The target is large ribosomal subunit protein uL10 from Alphaproteobacteria: MDRSQKTELVSHMREALQQAKVVVVTQQLGLSVAEATTLRRQMREAQAEFKVLKNTLAQIAVKDTPLEGMSSLFKGPTAIAFSQDPVGAAKAAAKFAEKNDKLVIIGGFMDGQLLSPAAVKALATLPSLDELRSTLIALVMAPATKLAILAKEPAARLARVLSAKGAV

The starting antibody Fv, numbered sequentially along each chain: VH: QVQLVQSGAEVKKPGASVKVSCKASGYTFTDDVIHWVRQAPGQGLEWVGWINPENGDTFYAQKFRGRVTMTRDTSISTAYMELSRLRSDDTAVYYCARMERKSHPTDLDYWGRGTLVTVSS VL: QAVLTQPPSVSGAPGQRVTISCTGSSSNIGAGERVHWYQQLPGTAPKLLIYGNDERPSGVPDRFSGSKSGTSASLAITGLQAEDEADYYCQSREDGSVGQVFGGGTQLTVL

This is the structural model for those sequences.
């Protein structure tokens, strides 16, 4: 990749990462082509993007942005998953890593906070925005008490609470 | 039949470097990952790092970062581990071991016999 | 740095059952990371004994078994024999990385 192509890639990544609601950093231990294809498909199903980026370029992409705290995560053979859904990238990464030891969640970033691997995995257990919207629609036809339980904790607020408890 | 044949014993002085080789046979060298594990006399196993021969990706234990370099030569199916600025506590047997890249991937199924590296003044 | 803790030694008489524990944390074994076991006979390289928590490679007798629960894994040896006298190591992924970690090892003595 020449210097001009690297500059365009970095600029694109800076914009994409700043627009994302959640960013997840992973390491990989030699995924096969078939496994990488499966992972990319699972990411698309979660409306997440998955990019392999050299660590030096990733560090440049987050420098002088609100995501600069992520620089410490870019070590070893890393890849970045990110999504507009506040849990989508985390769900896809956690689902794949559960069944495949060659993908490791090393951390993430959400709402200005660096997330530990445990916090990312906890975030992955929350309903997605689409899942939460579907549950709320079903409950509009149900007794008011069930609706009150779901309305107390929107997914984004639950993610922040779980991040605060998982972070030290 | 999978075999990992390692280079012979080495005696080094403190401050020197050592480069241990591990020649693979019985499988396609680039299909699987090579790990390096050391064992000081009378001590347990200590993981040093791994190399993926397909693309040259490496990952080192924090203790060895800055002193270890793992390389490979795919034309002769050989992995290398070089450890620099040797200290007396680097005296150990250094093993290479294969990690198959299938769906249960972090076990080390075949081991070399080990290479004794002795660091003494 | 993640640590896998094993008892330094265990012993048993021939024919008995012994177990060797491997205790990790919520970020490795407790997070679903698989555990592998190695037998190292005196003067030899380690040999894979159990992989994927409980799978035996070909040639390993069925009196060796592995299990995992919570943040710990266990290697069980039934019908203990003199040739089982060896060092035993667990191995899993290092916390939060693709790095690996071994337990400190357990010396098994057959009485």
């Amino acid at each position: 990749m020449d210097r001009s192509q690297k500059t365009e890639l970095v600029s694109h990544m800076r914009e994409a990462l700043q627009q994302a609601k959640v960013v997840v950093v992973t390491q990989q231990l030699g995924l096969s082509v078939a496994e990488a294809t499966t992972l990319r498909r699972q990411m698309r199903e979660a409306q997440a993007e998955f990019k392999v980026l050299k660590n030096t370029l990733a560090q440049i992409a987050v420098k002088d942005t609100p995501l600069e705290g992520m620089s410490s995560l870019f070590k070893g053979p890393t890849a970045i998953a990110f999504s507009q859904d506040p849990v989508g990238a985390a769900k896809a990464a956690a689902k794949f890593a559960e069944k495949n030891d060659k993908l490791v969640i090393i951390g993430g970033f959400m709402d200005g906070q660096l997330l530990s691997p445990a916090a990312v995995k906890a975030l992955a257990t929350l309903p997605s925005l689409d899942e939460l919207r579907s549950t709320l629609i079903a409950l509009v036809m149900a007794p008011a008490t069930k609706l009150a339980i779901l309305a107390k904790e929107p997914a984004a607020r639950l993610a922040r609470v779980l991040s605060a408890k998982g972070a030290v | 039949q999978v075999q990992l044949v390692q280079s012979g014993a080495e005696v080094k002085k403190p401050g020197a470097s050592v480069k241990v080789s591990c020649k693979a046979s019985g499988y396609t060298f680039t299909d699987d990952v090579i790990h390096w594990v050391r064992q000081a006399p009378g001590q347990g196993l200590e993981w040093v790092g791994w190399i993926n021969p397909e693309n040259g990706d490496t990952f080192y234990a924090q203790k060895f970062r800055g002193r270890v370099t793992m390389t490979r030569d795919t034309s002769i199916s050989t992995a290398y581990m070089e450890l620099s600025r040797l200290r007396s506590d680097d005296t150990a047997v250094y093993y290479c071991a294969r990690m198959e890249r299938k769906s249960h991937p972090t076990d080390l199924d075949y081991w070399g016999r080990g290479t004794l590296v002795t660091v003494s003044s | 740095q993640a640590v896998l803790t094993q008892p330094p030694s265990v012993s048993g008489a021939p024919g008995q059952r012994v177990t060797i524990s491997c205790t990790g944390s919520s970020s490795n074994i407790g997070a679903g990371e698989r555990v592998h076991w190695y037998q190292q006979l005196p003067g030899t390289a380690p040999k894979l004994l159990i992989y994927g928590n409980d799978e035996r490679p070909s040639g390993v007798p069925d009196r060796f078994s592995g299990s995992k629960s919570g943040t710990s894994a266990s290697l069980a040896i039934t019908g203990l024999q003199a040739e089982d006298e060896a060092d035993y190591y667990c191995q899993s992924r290092e916390d939060g990385s693709v790095g690996q970690v071994f337990g400190g090892g357990t010396q098994l003595t057959v009485l």

All structures and binding outcomes here are computed predictions, not measurements.

## Variant 1: heavy-chain S103D and T106V

In CDR-H3, S103 has no lasting target contact, while T106 rests against target D101. True or false: S103D and T106V together change binding very little?

False; predicted binding improves, and this becomes the running best. Heavy-chain D103 makes no steady contact either, but V106 touches target L29 as well as D101. Replacing a hydroxyl with a methyl plausibly suits the nearby leucine, though neither mutation is tested alone.

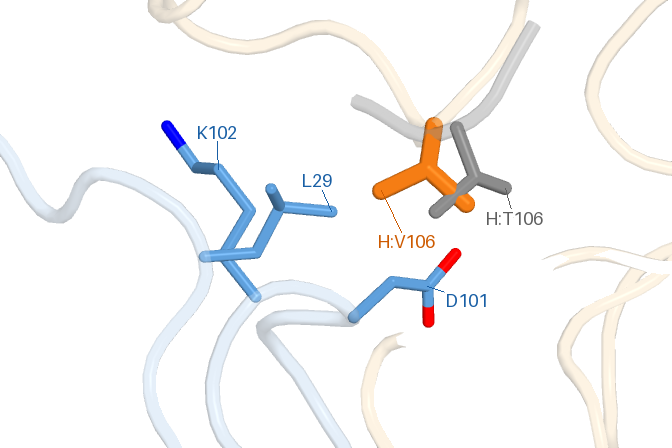
Heavy-chain T106V, with the old side chain gray, the new one orange, and target L29, D101 and K102 blue. The close-ups each come from a single predicted structure, whose polar contacts are dashed; the description keeps to bonds found in a majority of the models.

## Variant 2: heavy-chain V106S

V106 in CDR-H3 lies against target L29 and D101. Does V106S make this a better binder?

No, it is predicted to be a much worse one, with no reliable bound arrangement. Valine and threonine are both branched and carry methyl groups, so serine probably offers too little nonpolar bulk here.

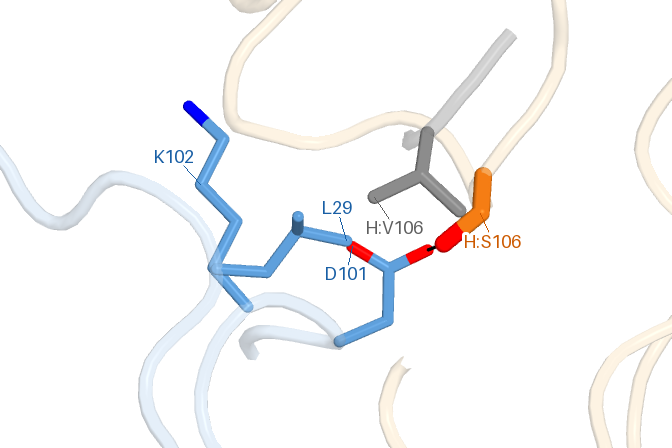
Heavy-chain V106S beside target L29, D101 and K102.

## Variant 3: light-chain R34Y

R34 in CDR-L1 presses against target D101 and forms a salt bridge with it. Would you expect R34Y to improve, impair or maintain binding?

It likely impairs binding greatly, and the antibody cannot be placed with confidence. Tyrosine has no positive charge to pair with the aspartate, which may explain the loss.

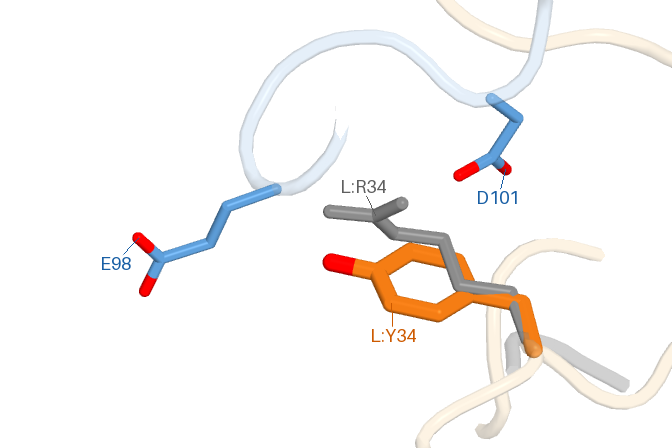
Light-chain R34Y, overlaid on the earlier design's pose, with target E98 and D101.

## Variant 4: heavy-chain P105Y

P105 in CDR-H3 only grazes target D101. True or false: compared with the running best, P105Y makes little difference?

False; predicted binding improves greatly, and the mutation is carried forward. The tyrosine itself merely brushes target D101 and K102, but other heavy-chain residues gain contacts. M99 meets target K102, D103 makes a backbone hydrogen bond to that lysine, and H104 bonds backbone to backbone with target D101. Removing proline's constraint may let the loop settle against the target, although the aromatic ring could also contribute.

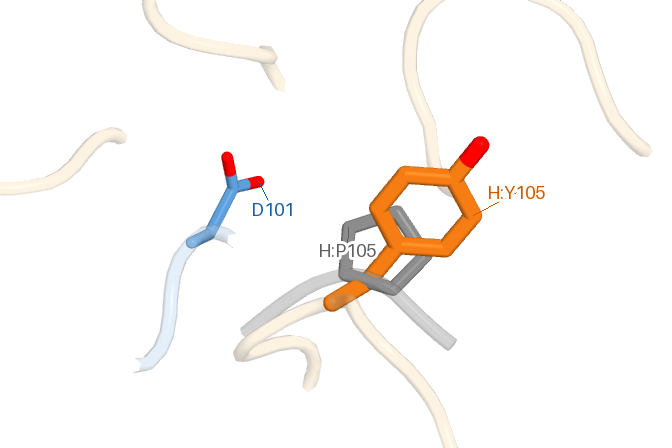
Heavy-chain P105Y beside target D101.

## Variant 5: heavy-chain V33M, N52Y, R101H and H104Y

V33 in CDR-H1 contacts target L29, and N52 in CDR-H2 skims target G30. In CDR-H3, R101 hydrogen-bonds to the backbone of target G30 and L31 and, through its own backbone, to K102; H104 bonds to target E35, N100 and D101. Do these four mutations make a better binder?

No, the prediction is far worse, with no dependable pose. Larger residues may crowd the target loop around L29 while the CDR-H3 changes disturb hydrogen bonds, but the effects cannot be separated.

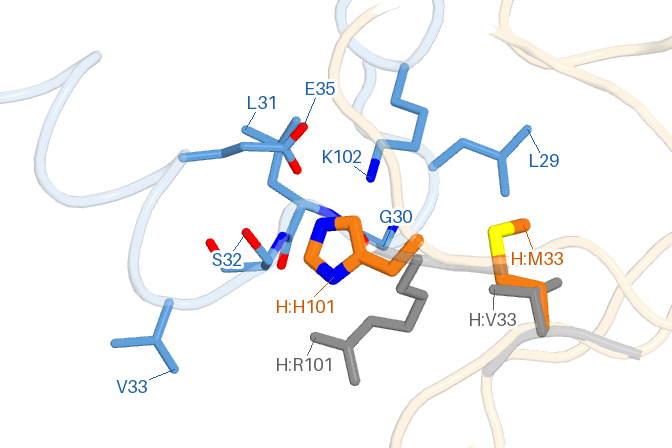
Heavy-chain R101H and V33M, overlaid on the earlier design's pose, with target L29 through V33, E35 and K102.

## Variant 6: heavy-chain R101K and H104K, light-chain R34H and Q100E

Heavy-chain R101 and H104 make the hydrogen bonds just described. Light-chain R34 pairs with target D101 and bonds to the backbone of E98, while Q100 in CDR-L3 lightly touches target L29. Is this combination likely to improve, impair or maintain binding?

It likely impairs binding severely, leaving no trustworthy model of the contacts. Histidine is mostly uncharged at neutral pH, so losing the salt bridge is one possible cause among several.

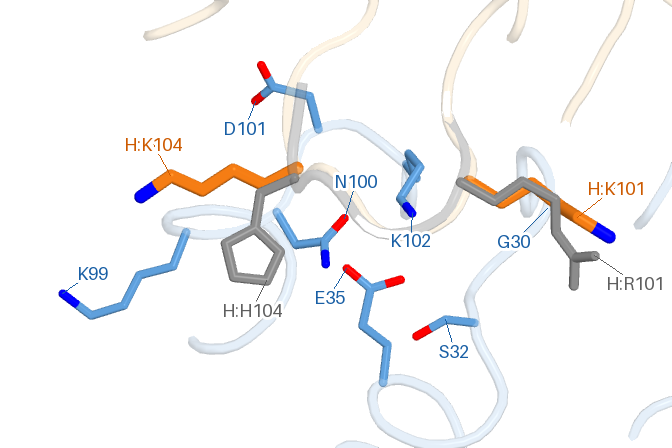
Heavy-chain R101K and H104K, overlaid on the earlier design's pose, with target G30, S32, E35 and K99 through K102.

## Variant 7: light-chain E33Q

E33 in CDR-L1 holds its negative charge near that of target D101. True or false: E33Q changes binding very little?

True, by the prediction, so the running best stays. Glutamine removes the like-charge pairing and just reaches target K121. Meanwhile, heavy-chain F59 loses contact with target Q27 and G76, and light-chain R93 with target V104. These effects may cancel, or the repulsion may simply be weak.

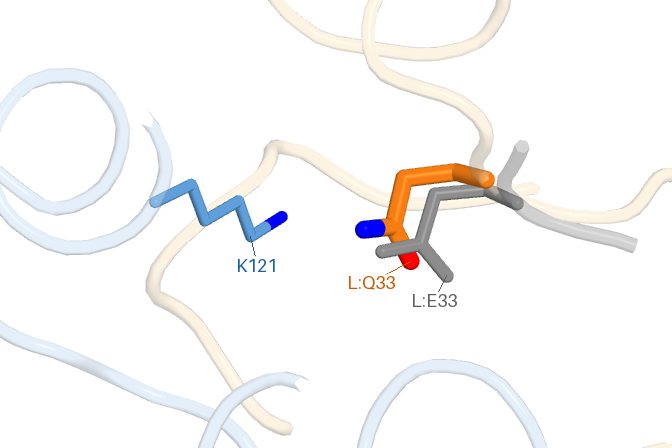
Light-chain E33Q beside target K121.

## Variant 8: heavy-chain M99H, light-chain V98Y

M99 in CDR-H3 sits against target L29 and K102. V98 in CDR-L3 nestles among target Q27, Q28, L29 and V104, with a backbone hydrogen bond to Q27. Do M99H and V98Y make a better binder?

No, a much worse one is predicted, and its position on the target is uncertain. Both original side chains are nonpolar partners of target L29, and rigid, more polar rings probably fit poorly there. Either mutation could be responsible.

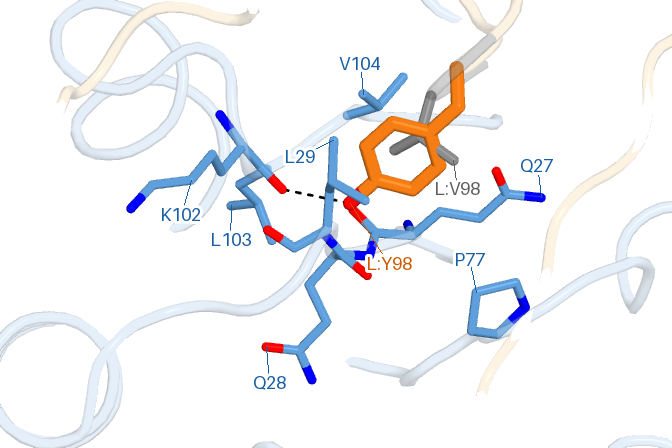
Light-chain V98Y among target Q27, Q28, L29, P77 and V104.

## Variant 9: light-chain R34F

R34 in CDR-L1 engages the charge of target D101 and the backbone of E98. Should R34F improve, impair or maintain binding?

It is expected to impair binding sharply, and no convincing complex emerges. Phenylalanine can make neither polar interaction. Since tyrosine fares similarly, arginine's charge and reach seem to matter more than bulk.

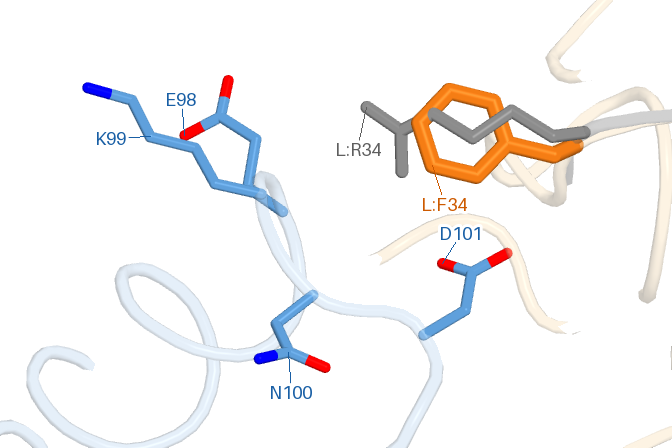
Light-chain R34F beside target E98, K99, N100 and D101.

## Variant 10: heavy-chain W50F, E54R and R101G, light-chain E33Q

In CDR-H2, W50 contacts target L29 and P77, while E54 has no steady partner. Heavy-chain R101 bonds to target G30, L31 and K102, and light-chain E33 lies near target D101. True or false: these mutations together leave binding much as it is?

False; modelled binding improves, and all four enter the running best. Heavy-chain F50 keeps target L29 but loses P77, R54 grazes target V33, and G101 retains only the backbone bond to target K102. Light-chain Q33 brushes target K121, and some packing on target Q27, Q28 and V104 disappears elsewhere.

The contacts do not explain the gain, and no single mutation can be credited. The side chain of heavy-chain R101 does appear dispensable in this setting.

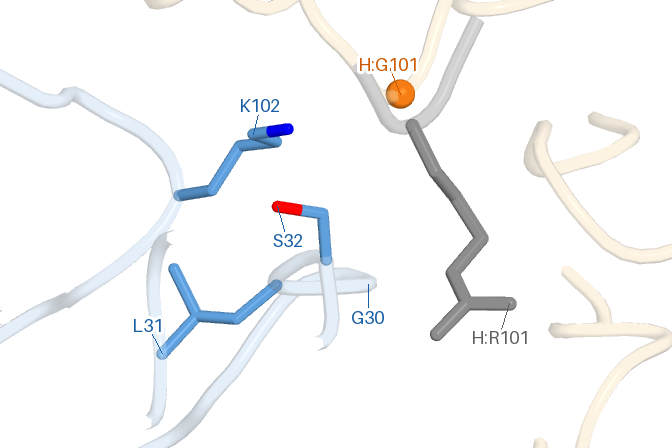
Heavy-chain R101G beside target G30, L31, S32 and K102.

## Variant 11: light-chain R93F

R93 in CDR-L3 leans on target D101 and hydrogen-bonds to its backbone. Does R93F make a better binder?

No, predicted binding is about the same, and arginine stays. Phenylalanine gives up the bond but touches target D101 and V104. Heavy-chain H35, F59 and H104 gain contacts with target L29, Q27 and E35, respectively, so added packing may compensate.

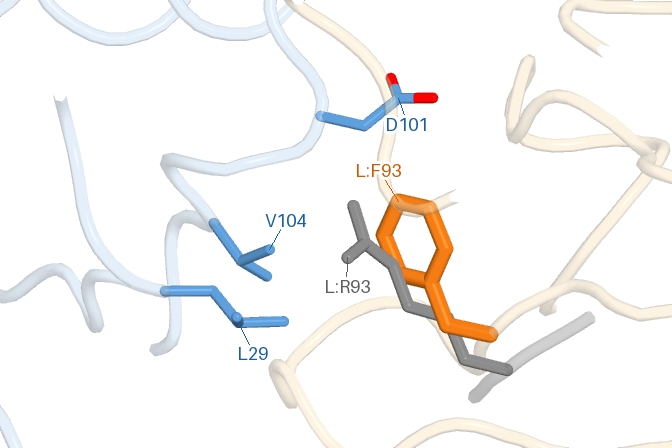
Light-chain R93F beside target L29, D101 and V104.

## Variant 12: heavy-chain R54E, G101L and H104K, light-chain R34H

Heavy-chain R54 skims target V33, G101 bonds to target K102, and H104 bonds to target E35, N100 and D101. Light-chain R34 holds target D101 and E98. Would these mutations improve, impair or maintain binding?

They likely impair it. Heavy-chain E54 loses touch with the target, L101 adds contact with target G30, and K104 keeps its backbone bond but loses the hydrogen bonds to target E35 and N100. Light-chain H34 hydrogen-bonds to target D101, without the salt bridge or the E98 bond. These polar losses plausibly outweigh the new packing.

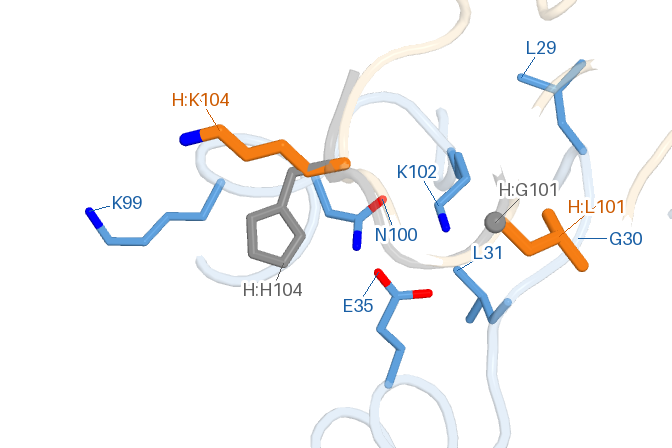
Heavy-chain H104K and G101L with target G30, E35, N100 and K102.

## Variant 13: light-chain R93H

R93 in CDR-L3 still contacts target D101 and bonds to its backbone. True or false: R93H has little effect on binding?

True; computed binding hardly changes, and the running best stands. Histidine touches target V104 instead of D101, while heavy-chain H35 gains contact with target L29. Together with R93F, this suggests a tolerant position.

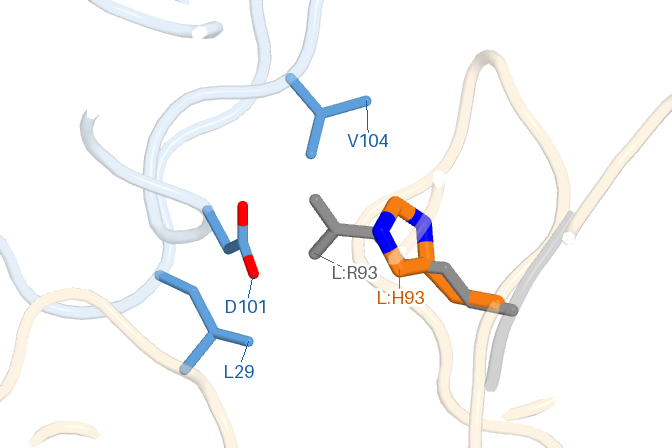
Light-chain R93H beside target L29, D101 and V104.

## Variant 14: heavy-chain F50W, G101L and Y105H, light-chain E94L

Heavy-chain F50 contacts target L29, G101 bonds to target K102, and Y105 brushes target D101 and K102. E94 in CDR-L3 has no consistent target contact. Does this set make a better binder?

No, the predicted binder is far worse. Heavy-chain W50 regains target P77 and L101 reaches target G30, while H105 and light-chain L94 engage no more than their predecessors. Elsewhere some packing is gained, but heavy-chain D57 and M99 lose target P77 and K102, and light-chain R93 no longer rests on target D101.

These exchanges do not account for so large a drop. Both variants containing G101L fare worse, but it is never tested alone.

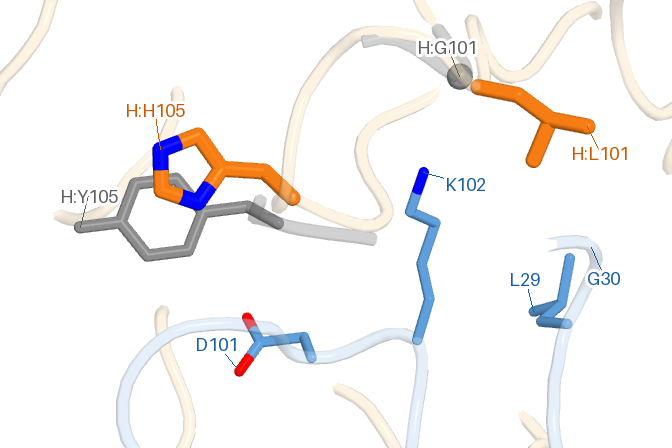
Heavy-chain G101L and Y105H with target L29, G30, D101 and K102.

## What the predictions favor

The overall best is variant 10, with a confidently modelled interface and far better predicted binding than the start. It carries heavy-chain W50F, E54R, R101G, S103D, P105Y and T106V, plus light-chain E33Q.

Its sequence: VH: QVQLVQSGAEVKKPGASVKVSCKASGYTFTDDVIHWVRQAPGQGLEWVGFINPRNGDTFYAQKFRGRVTMTRDTSISTAYMELSRLRSDDTAVYYCARMEGKDHYVDLDYWGRGTLVTVSS VL: QAVLTQPPSVSGAPGQRVTISCTGSSSNIGAGQRVHWYQQLPGTAPKLLIYGNDERPSGVPDRFSGSKSGTSASLAITGLQAEDEADYYCQSREDGSVGQVFGGGTQLTVL

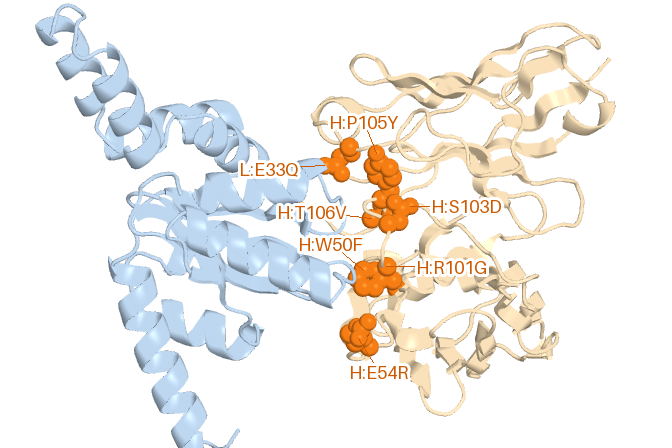
The whole final complex, with the target pale blue, the binder pale orange, and side chains that differ from the start as orange spheres.

The predictions favor nonpolar side chains around target L29, supplied by heavy-chain V33, F50 and M99 and light-chain V98. Nearby, heavy-chain D57 and F59 cover target P77, and valine is preferred at heavy-chain 106.

The target stretch from E98 to K102 calls for polar partners. Light-chain R34 supplies a positive charge for target D101, and CDR-H3 makes backbone hydrogen bonds through G101, D103 and H104, doing much better with tyrosine than proline at 105. Heavy-chain H104 also bonds to target E35 and N100, and light-chain D95 pairs with target K121.

Light-chain positions 33 and 93 tolerate the replacements tried. The predictions argue most clearly against tyrosine or phenylalanine at light-chain 34 and serine at heavy-chain 106. Less certainly, since these mutations come in groups, they also disfavor bulkier or more polar residues around target L29, leucine at heavy-chain 101, and replacing heavy-chain H104.